Side-chain substitutions in a minibinder against a Paenibacillus N-acetyltransferase

The surface that the binder covers on this Paenibacillus N-acetyltransferase includes a loop with exposed backbone, a helix bearing hydrophobic side chains beside two lysines, and a second loop presenting a phenylalanine. A 70-residue minibinder meets it mainly through its first two helices. Every structure and effect described here is predicted, and none rests on a binding measurement.

Target sequence: MIETSRCKLLHVAENDYEDVIQLFVNEQVRQYLGGTIENEIVLKKKFEDILNRSKNGSHFWVIRTIDNHDFIGLVSLDTYHDNTNTEVSYEILPQWWGLGYATEVIGALTDYAFDELRLDMLFAETQTANTRSCKLLERIGMTLIDRLHRFGAEQSVYCLKREDRNNTCI

Starting binder: SQDDREIDELFTAILEADEYKLPALSRIVSALQAGEITKQQAKKLLRALLRRARNGDYSGPFDMAEELRK

Modelled complex:
């Protein structure tokens, strides 16, 4: 179990369905992910896919507040598009934006990835137009290593190497 | 039925191929459930969507009426 000052990261479980689908139906969350998913059959299959991947080598956690167990979002470590490296991804409900939760959680997740999973590096990919996500990745110390065209838009690819963790000059 | 099996196979293939196509998949499934399209029309749309997913085609929104006219 991963804890931060304000949050717990809990492995995704079947009873998280109603919370997690809030992300998939939300227009702001899905703005740079191809749009909302409204059909219940498709939502259920997407969630079942997340559960299955979580049982088969990937990691998916729900983010909840420690005090009230409120659902904040979903984070994951999963295979990157190169089939070799690990990608960190996150989706957070808009009412929790701008409060430092993403920085706090992803920082703890990178420590877990490097220290417990013994990964050498982490990747992240987001649309270049998603300036909020790009700034977050830079704030946690990731470095822009590439731009490419995927999913109909320019993507910015970020990397953090284990040896470079916490070496950011202030 | 055979149609149902083919629809399920196309559905699963799209889900596995491209998460960015799930909104369009959602609209096709909703239209089928509402009786707005037939199972044969749904298969045609799902095949077109799967082709776009496999080819990385994002040239525009997936327009069901336009695809059915082809």
């Amino acid at each position: 179990m991963i804890e931060t000052s304000r949050c717990k990261l809990l492995h995704v479980a079947e009873n998280d369905y109603e919370d997690v689908i809030q992300l998939f139906v939300n227009e702001q969350v899905r703005q740079y992910l191809g749009g909302t998913i409204e059909n219940e059959i498709v939502l259920k299959k997407k969630f079942e896919d997340i559960l299955n991947r979580s049982k088969n080598g990937s990691h998916f956690w729900v983010i909840r507040t420690i005090d009230n167990h409120d659902f904040i979002g979903l984070v994951s470590l999963d295979t990157y598009h190169d089939n070799t490296n690990t990608e960190v991804s996150y989706e957070i409900l808009p009412q929790w934006w701008g409060l430092g939760y993403a920085t706090e959680v992803i920082g703890a997740l990178t420590d877990y990835a490097f220290d417990e999973l013994r990964l050498d590096m982490l990747f992240a990919e987001t649309q270049t137009a998603n300036t909020r996500s790009c700034k977050l990745l830079e704030r946690i110390g990731m470095t822009l290593i590439d731009r490419l065209h995927r999913f109909g838009a320019e993507q910015s690819v970020y990397c953090l190497k284990r040896e470079d963790r916490n070496n950011t000059c202030i | 039925s055979q149609d149902d099996r083919e629809i399920d196979e196309l559905f699963t293939a799209i889900l596995e191929a491209d998460e960015y196509k799930l909104p369009a998949l959602s609209r096709i499934v909703s239209a089928l459930q509402a009786g707005e399209i037939t199972k044969q029309q749904a298969k045609k749309l799902l095949r077109a969507l799967l082709r776009r997913a496999r080819n990385g085609d994002y040239s525009g929104p997936f327009d069901m009426a336009e695809e059915l006219r082809k």

Each mutant is made from the working design, the best so far, and compared with it. Substitutions carry forward only when the mutant improves on that design.

1. What happens when the binder's second helix takes Ser26→Glu and Gln33→Met? Computed binding goes down. Glu26 keeps serine's hydrogen bonds to the backbone of target Glu38 and Asn39 and adds packing, while Met33 trades a hydrogen bond to target Asn39 for contact with Ile41. This mutant alone cannot tell us which substitution is responsible.

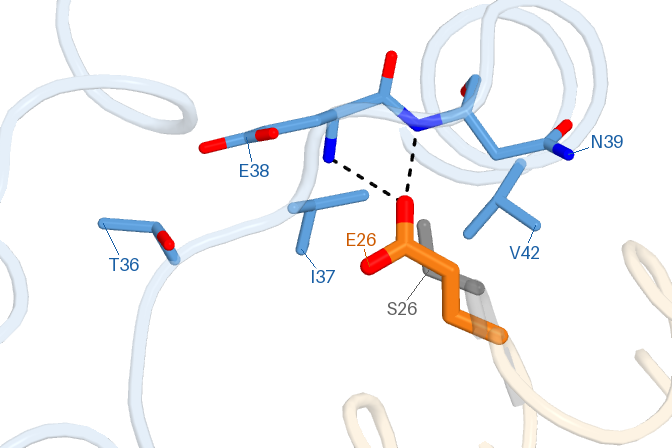
Ser26→Glu beside target Ile37, Glu38, Asn39 and Val42, with the old side chain gray, the new one orange and target residues blue. In every panel, a dashed line is a polar contact in that particular model; the text counts only contacts that most of the models share.

2. And if Gln33→Met comes alone? The modelled interaction is about as strong as before. Packing against target Ile41 may compensate for the lost hydrogen bond to Asn39. That points to Glu26 as the liability in the previous pair, perhaps because it puts a negative charge near target Glu38.

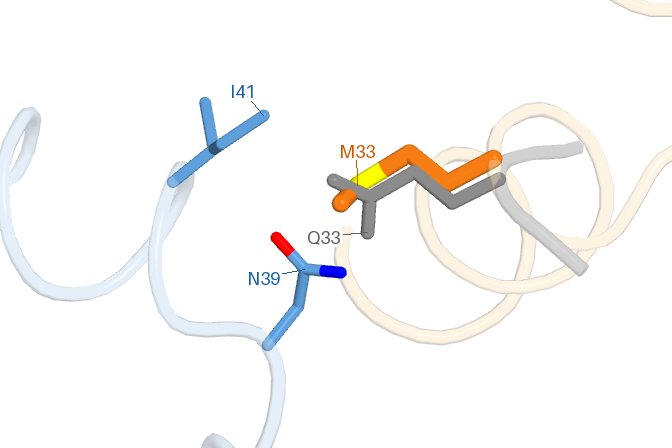
Gln33→Met with target Asn39 and Ile41.

3. How does the same helix respond to Pro23→Leu with Ser30→Tyr? Computed binding falls sharply. Pro23 ordinarily lies against target Gly35, Thr36 and Ile37, and Ser30 hydrogen-bonds to target Asn39. Larger side chains may crowd this loop, but the mutant has no reliable placement from which to judge either substitution.

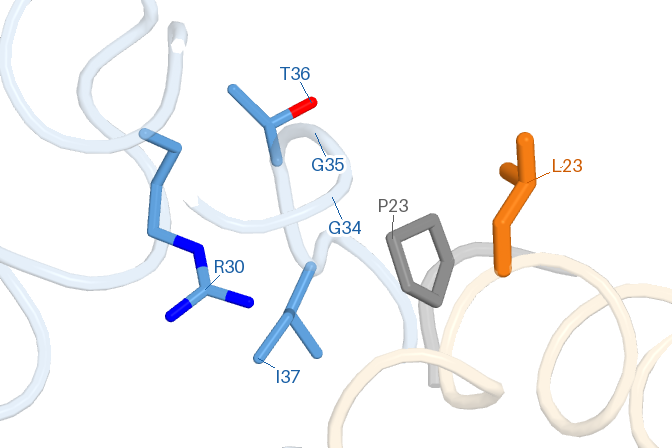
Pro23→Leu with target Gly34, Gly35, Thr36 and Ile37.

4. What about Leu15→Val in the first helix and Lys43→Arg in the third? The modelled interaction gets stronger, and both enter the working design. Where leucine touches target Lys45, valine touches Asp49 as well. Binder position 43 makes no lasting contact with either side chain, so valine is the likelier contributor, though it is not tested alone.

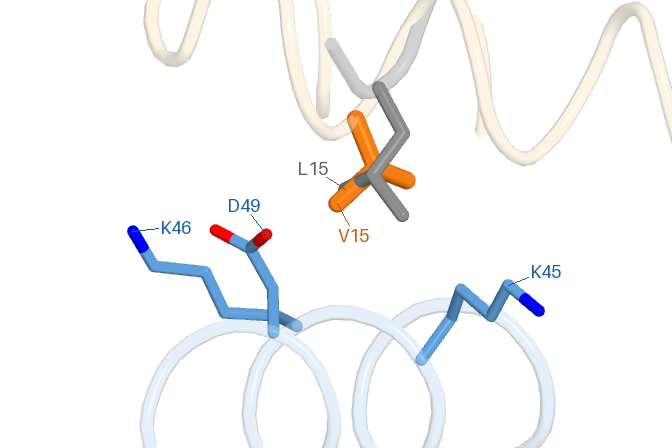
Leu15→Val with target Lys45, Lys46 and Asp49.

5. What would you expect from Pro23→Tyr? Computed binding drops steeply. Tyrosine still rests against target Gly35, but binder Ser26 loses its hydrogen bond to the backbone of target Asn39. Proline's compact ring probably lets the helix sit close to this loop, a reading that also fits the earlier mutant containing Leu23.

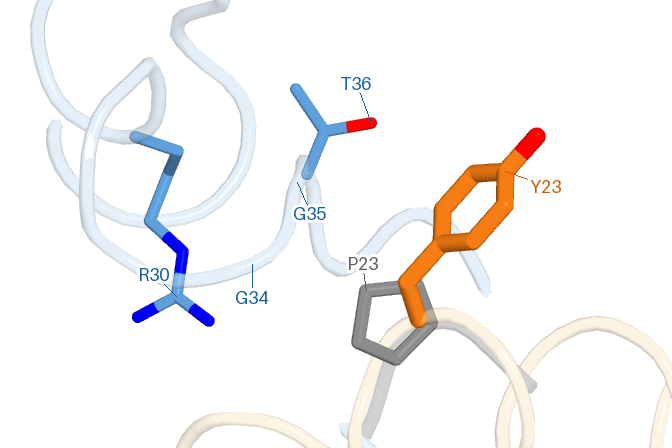
Pro23→Tyr with target Arg30, Gly34, Gly35 and Thr36.

6. Where does Ser30→Asn take us? Computed binding is essentially unchanged, so serine stays. Asparagine preserves the hydrogen bond to target Asn39, although binder Ser26 loses its bond to that residue's backbone. Either small polar side chain seems to serve at position 30.

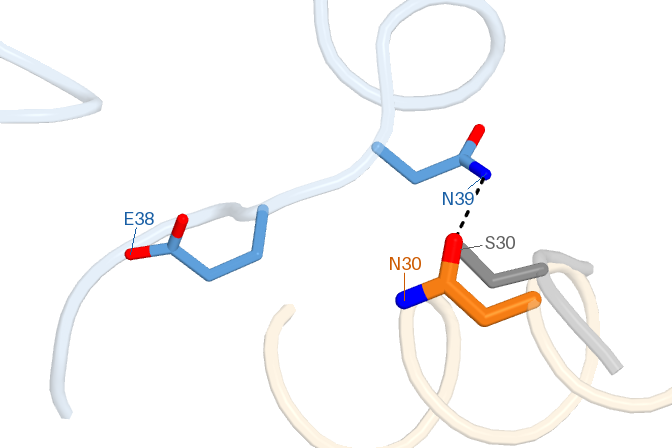
Ser30→Asn with target Glu38 and Asn39.

7. What does Gln33→Ala do, one helical turn along? It is expected to reduce affinity. Alanine gives up the hydrogen bond to target Asn39, and binder Ser26 loses both of its bonds to the target backbone. Given that methionine is tolerated, position 33 appears to need enough length to reach the target, whether by hydrogen bonding or by packing.

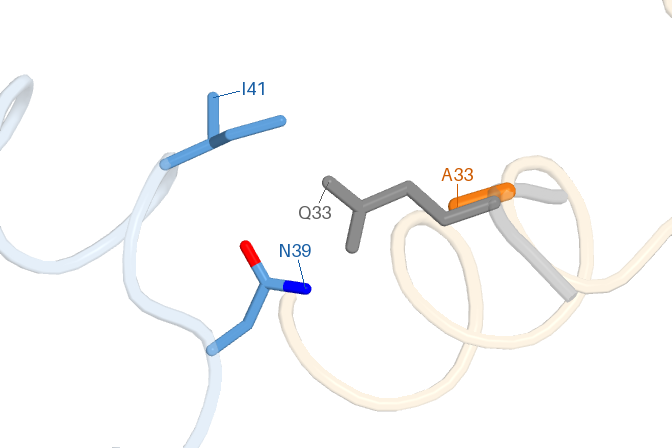
Gln33→Ala with target Asn39 and Ile41.

8. How do Asp8→Glu, Glu16→Asp, Tyr20→Lys and Leu22→Phe fare together? The modelled interaction gets much weaker. Lys20 still touches target Phe151 but lacks tyrosine's packing against Leu33 and Gly34 and its hydrogen bond to the Tyr32 backbone. Phe22 keeps leucine's partners, positions 8 and 16 make no lasting contact, and binder Glu19 exchanges its salt bridge with target Arg30 for one with Arg53. Losing tyrosine is a plausible cause among several.

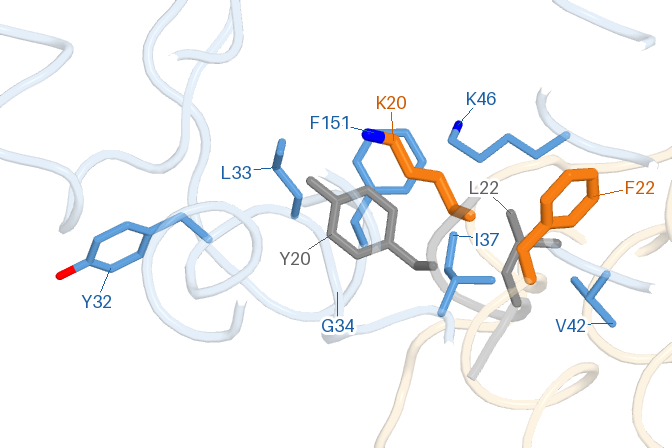
Leu22→Phe and Tyr20→Lys with target Tyr32, Leu33, Ile37, Val42 and Phe151.

9. What follows from Asp8→Leu, Asp18→Glu, Ser26→Asn and Tyr58→Asn? Computed binding goes down. Leu8 makes no lasting contact, Glu18 settles against target Phe151, and Asn26 retains serine's hydrogen bonds. Asn58, in a binder loop, loses tyrosine's contact with target Gly152 but bonds to the Phe151 backbone. These contacts offer no clear explanation for the decline.

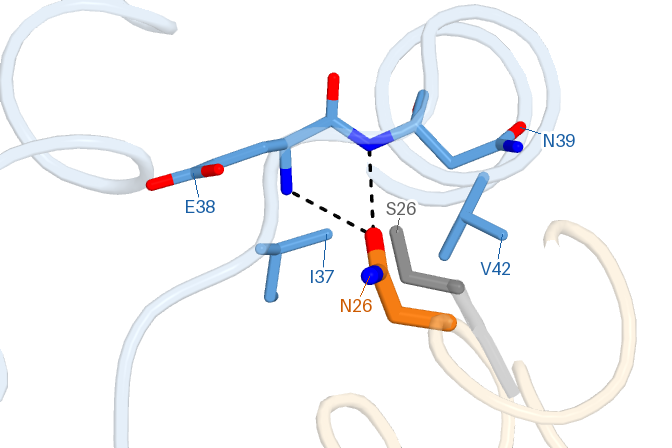
Ser26→Asn with target Ile37, Glu38, Asn39 and Val42.

10. What of Glu19→Asp, Leu22→Phe, Ser30→Tyr and Tyr58→Phe? The combination is expected to reduce affinity greatly. It alters residues that form salt bridges with target Arg30 and Lys46, hydrogen-bond to Asn39, and cover Ile37, Val42 and Phe151. No dependable bound arrangement emerges. Tyr30 has now appeared in two much poorer mutants, which raises suspicion without isolating it.

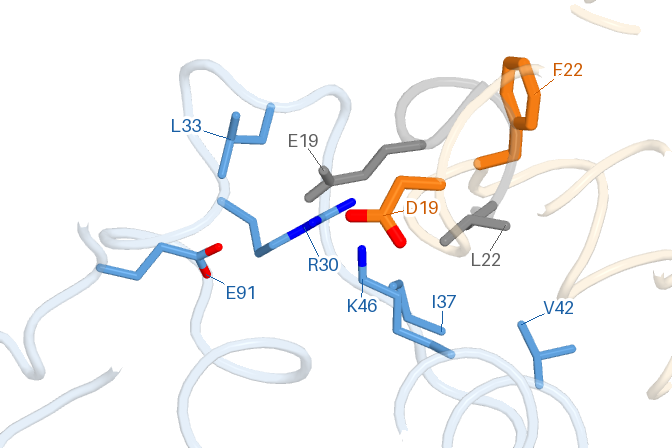
Glu19→Asp and Leu22→Phe, overlaid on the working design's pose, with target Arg30, Ile37, Val42 and Lys46.

11. How does Leu25→Met in the second helix fare? Computed binding goes up, and Met25 joins the working design. Both side chains lie against target Val42. Elsewhere, binder Asp18 gains packing with target Phe151, while binder Phe11 loses touch with Val42. Flexible, unbranched methionine may fit this hydrophobic spot more comfortably, though the contacts do not establish that.

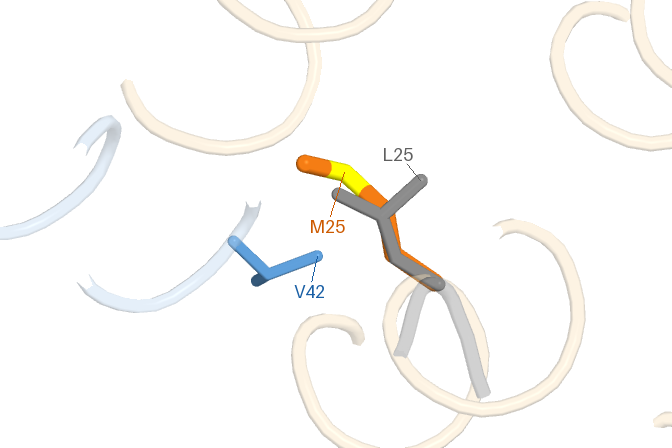
Leu25→Met with target Val42.

12. What if Asp18→Asn, Glu19→Val, Tyr20→Phe and Leu22→Met arrive together? The modelled interaction weakens greatly. Val19 cannot form glutamate's salt bridges with target Arg30 and Lys46. Phe20 keeps most of the ring's packing but, lacking a hydroxyl, loses the bond to the target Tyr32 backbone. Asn18 only grazes target Phe151, and Met22 keeps leucine's contacts. The missing polar interactions are likely culprits, though their shares cannot be separated.

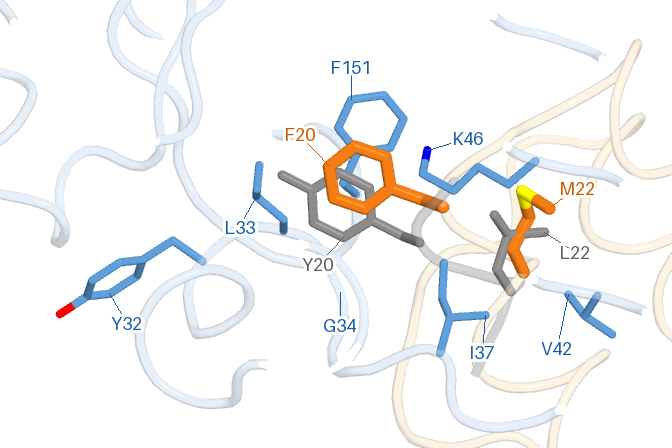
Tyr20→Phe and Leu22→Met with target Tyr32, Leu33, Ile37, Lys46 and Phe151.

13. How about Tyr20→Ile, Leu22→Phe, Ser26→Phe and Tyr58→Phe? Computed binding goes far down, and where the mutant would sit is uncertain. Ile20 and Phe26 lack the hydroxyls with which tyrosine and serine can bond to the target backbone at Tyr32, Glu38 and Asn39. That may contribute, as may the added bulk at binder positions 22 and 26.

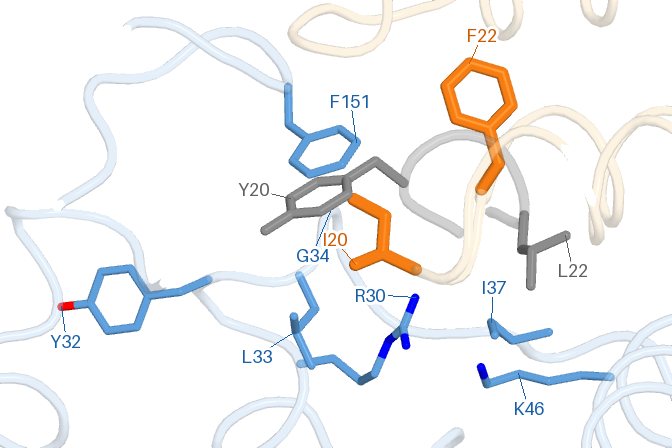
Tyr20→Ile and Leu22→Phe, overlaid on the working design's pose, with target Tyr32, Ile37, Lys46 and Phe151.

14. What does Phe11→Arg do in the first helix? The modelled interaction becomes far weaker, with no trustworthy placement on the target. Phenylalanine rests against target Ile41 and Lys45, so arginine would presumably bring a positive charge beside both a hydrophobic side chain and another positive charge.

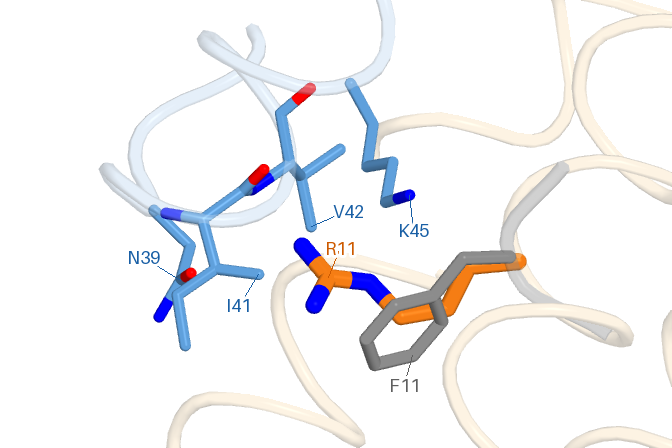
Phe11→Arg, overlaid on the working design's pose, with target Ile41, Val42 and Lys45.

15. What comes of Phe11→Ile, Glu16→Pro, Glu19→Asp and Arg54→Gln? Together they are expected to enhance affinity, and all four are kept. Ile11 retains contact with target Lys45 but not Ile41. Pro16 removes a negative charge near target Asp49. The shorter Asp19 preserves the salt bridges with target Arg30 and Lys46 without glutamate's close approach to Glu91, while binder position 54 stays outside the interface. Less charge repulsion may explain the gain, but no single substitution can claim it.

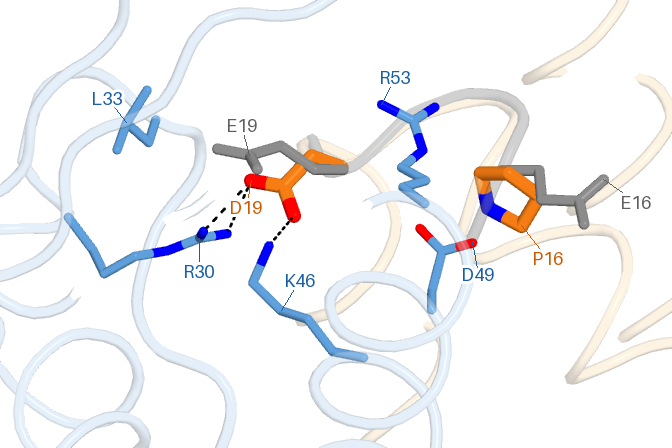
Glu19→Asp and Glu16→Pro with target Arg30, Lys46, Asp49 and Arg53.

16. Which way does Met25→His move things? Computed binding goes down markedly. Histidine still touches target Val42, but binder Val29 loses contact with target Ile41, and binder Tyr58 with target Gly152. A rigid, polar ring probably suits this spot less well than hydrophobic leucine or methionine.

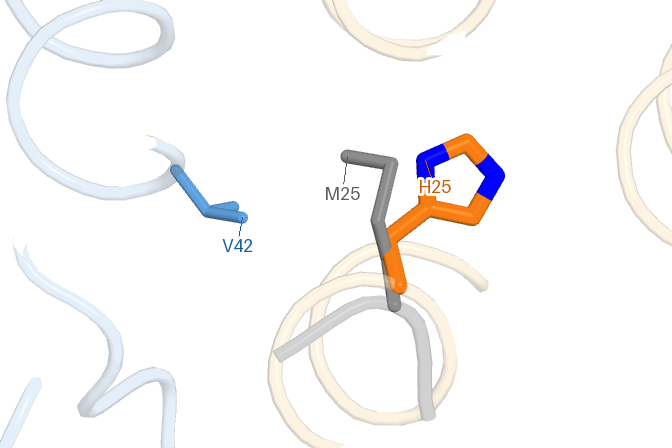
Met25→His with target Val42.

The best design overall is mutant 15, whose computed binding is far stronger than that of the start. It carries Phe11→Ile, Leu15→Val, Glu16→Pro, Glu19→Asp, Leu25→Met, Lys43→Arg and Arg54→Gln.

Final binder: SQDDREIDELITAIVPADDYKLPAMSRIVSALQAGEITKQQARKLLRALLRRAQNGDYSGPFDMAEELRK

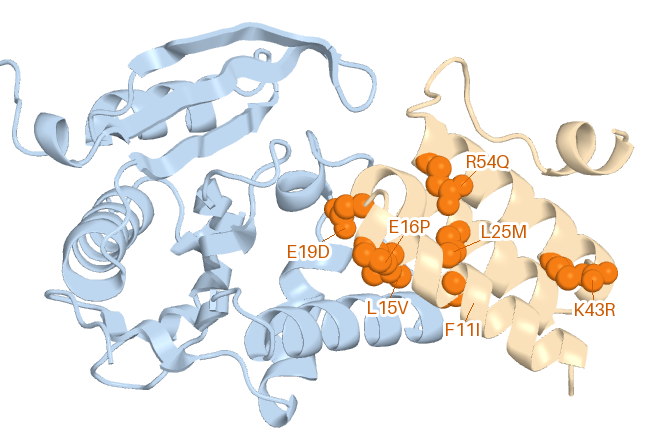
The whole final complex, with the target pale blue, the binder pale orange and side chains that differ from the start as orange spheres.

So what does this target want from a binder? Against the target helix bearing Val42, Lys45 and Lys46, the predictions favor hydrophobic binder side chains: Ile11, Val15, Leu22 and Met25, with Val29 alongside. They also favor an acid at binder position 19, bridging target Arg30 and Lys46, and possibly a neutral residue at 16, near target Asp49. In the final model, binder Asp8 and Thr12 add a salt bridge and a hydrogen bond to target Lys45.

Along the target loop from Tyr32 to Asn39, the predictions favor a binder with compact Pro23, serine at 26, a small hydrogen-bonding residue at 30 and a side chain at 33 long enough to make contact. Binder Tyr20 supplies both packing and a bond to the target backbone, and joins binder Tyr58 against target Phe151.

The predictions argue against arginine at binder position 11, bulk at 23, histidine at 25, glutamate at 26 and alanine at 33. Every mutant that replaces Tyr20 or Leu22, or introduces Tyr30, also has much lower computed binding, but those substitutions always come with others, so their individual costs remain uncertain.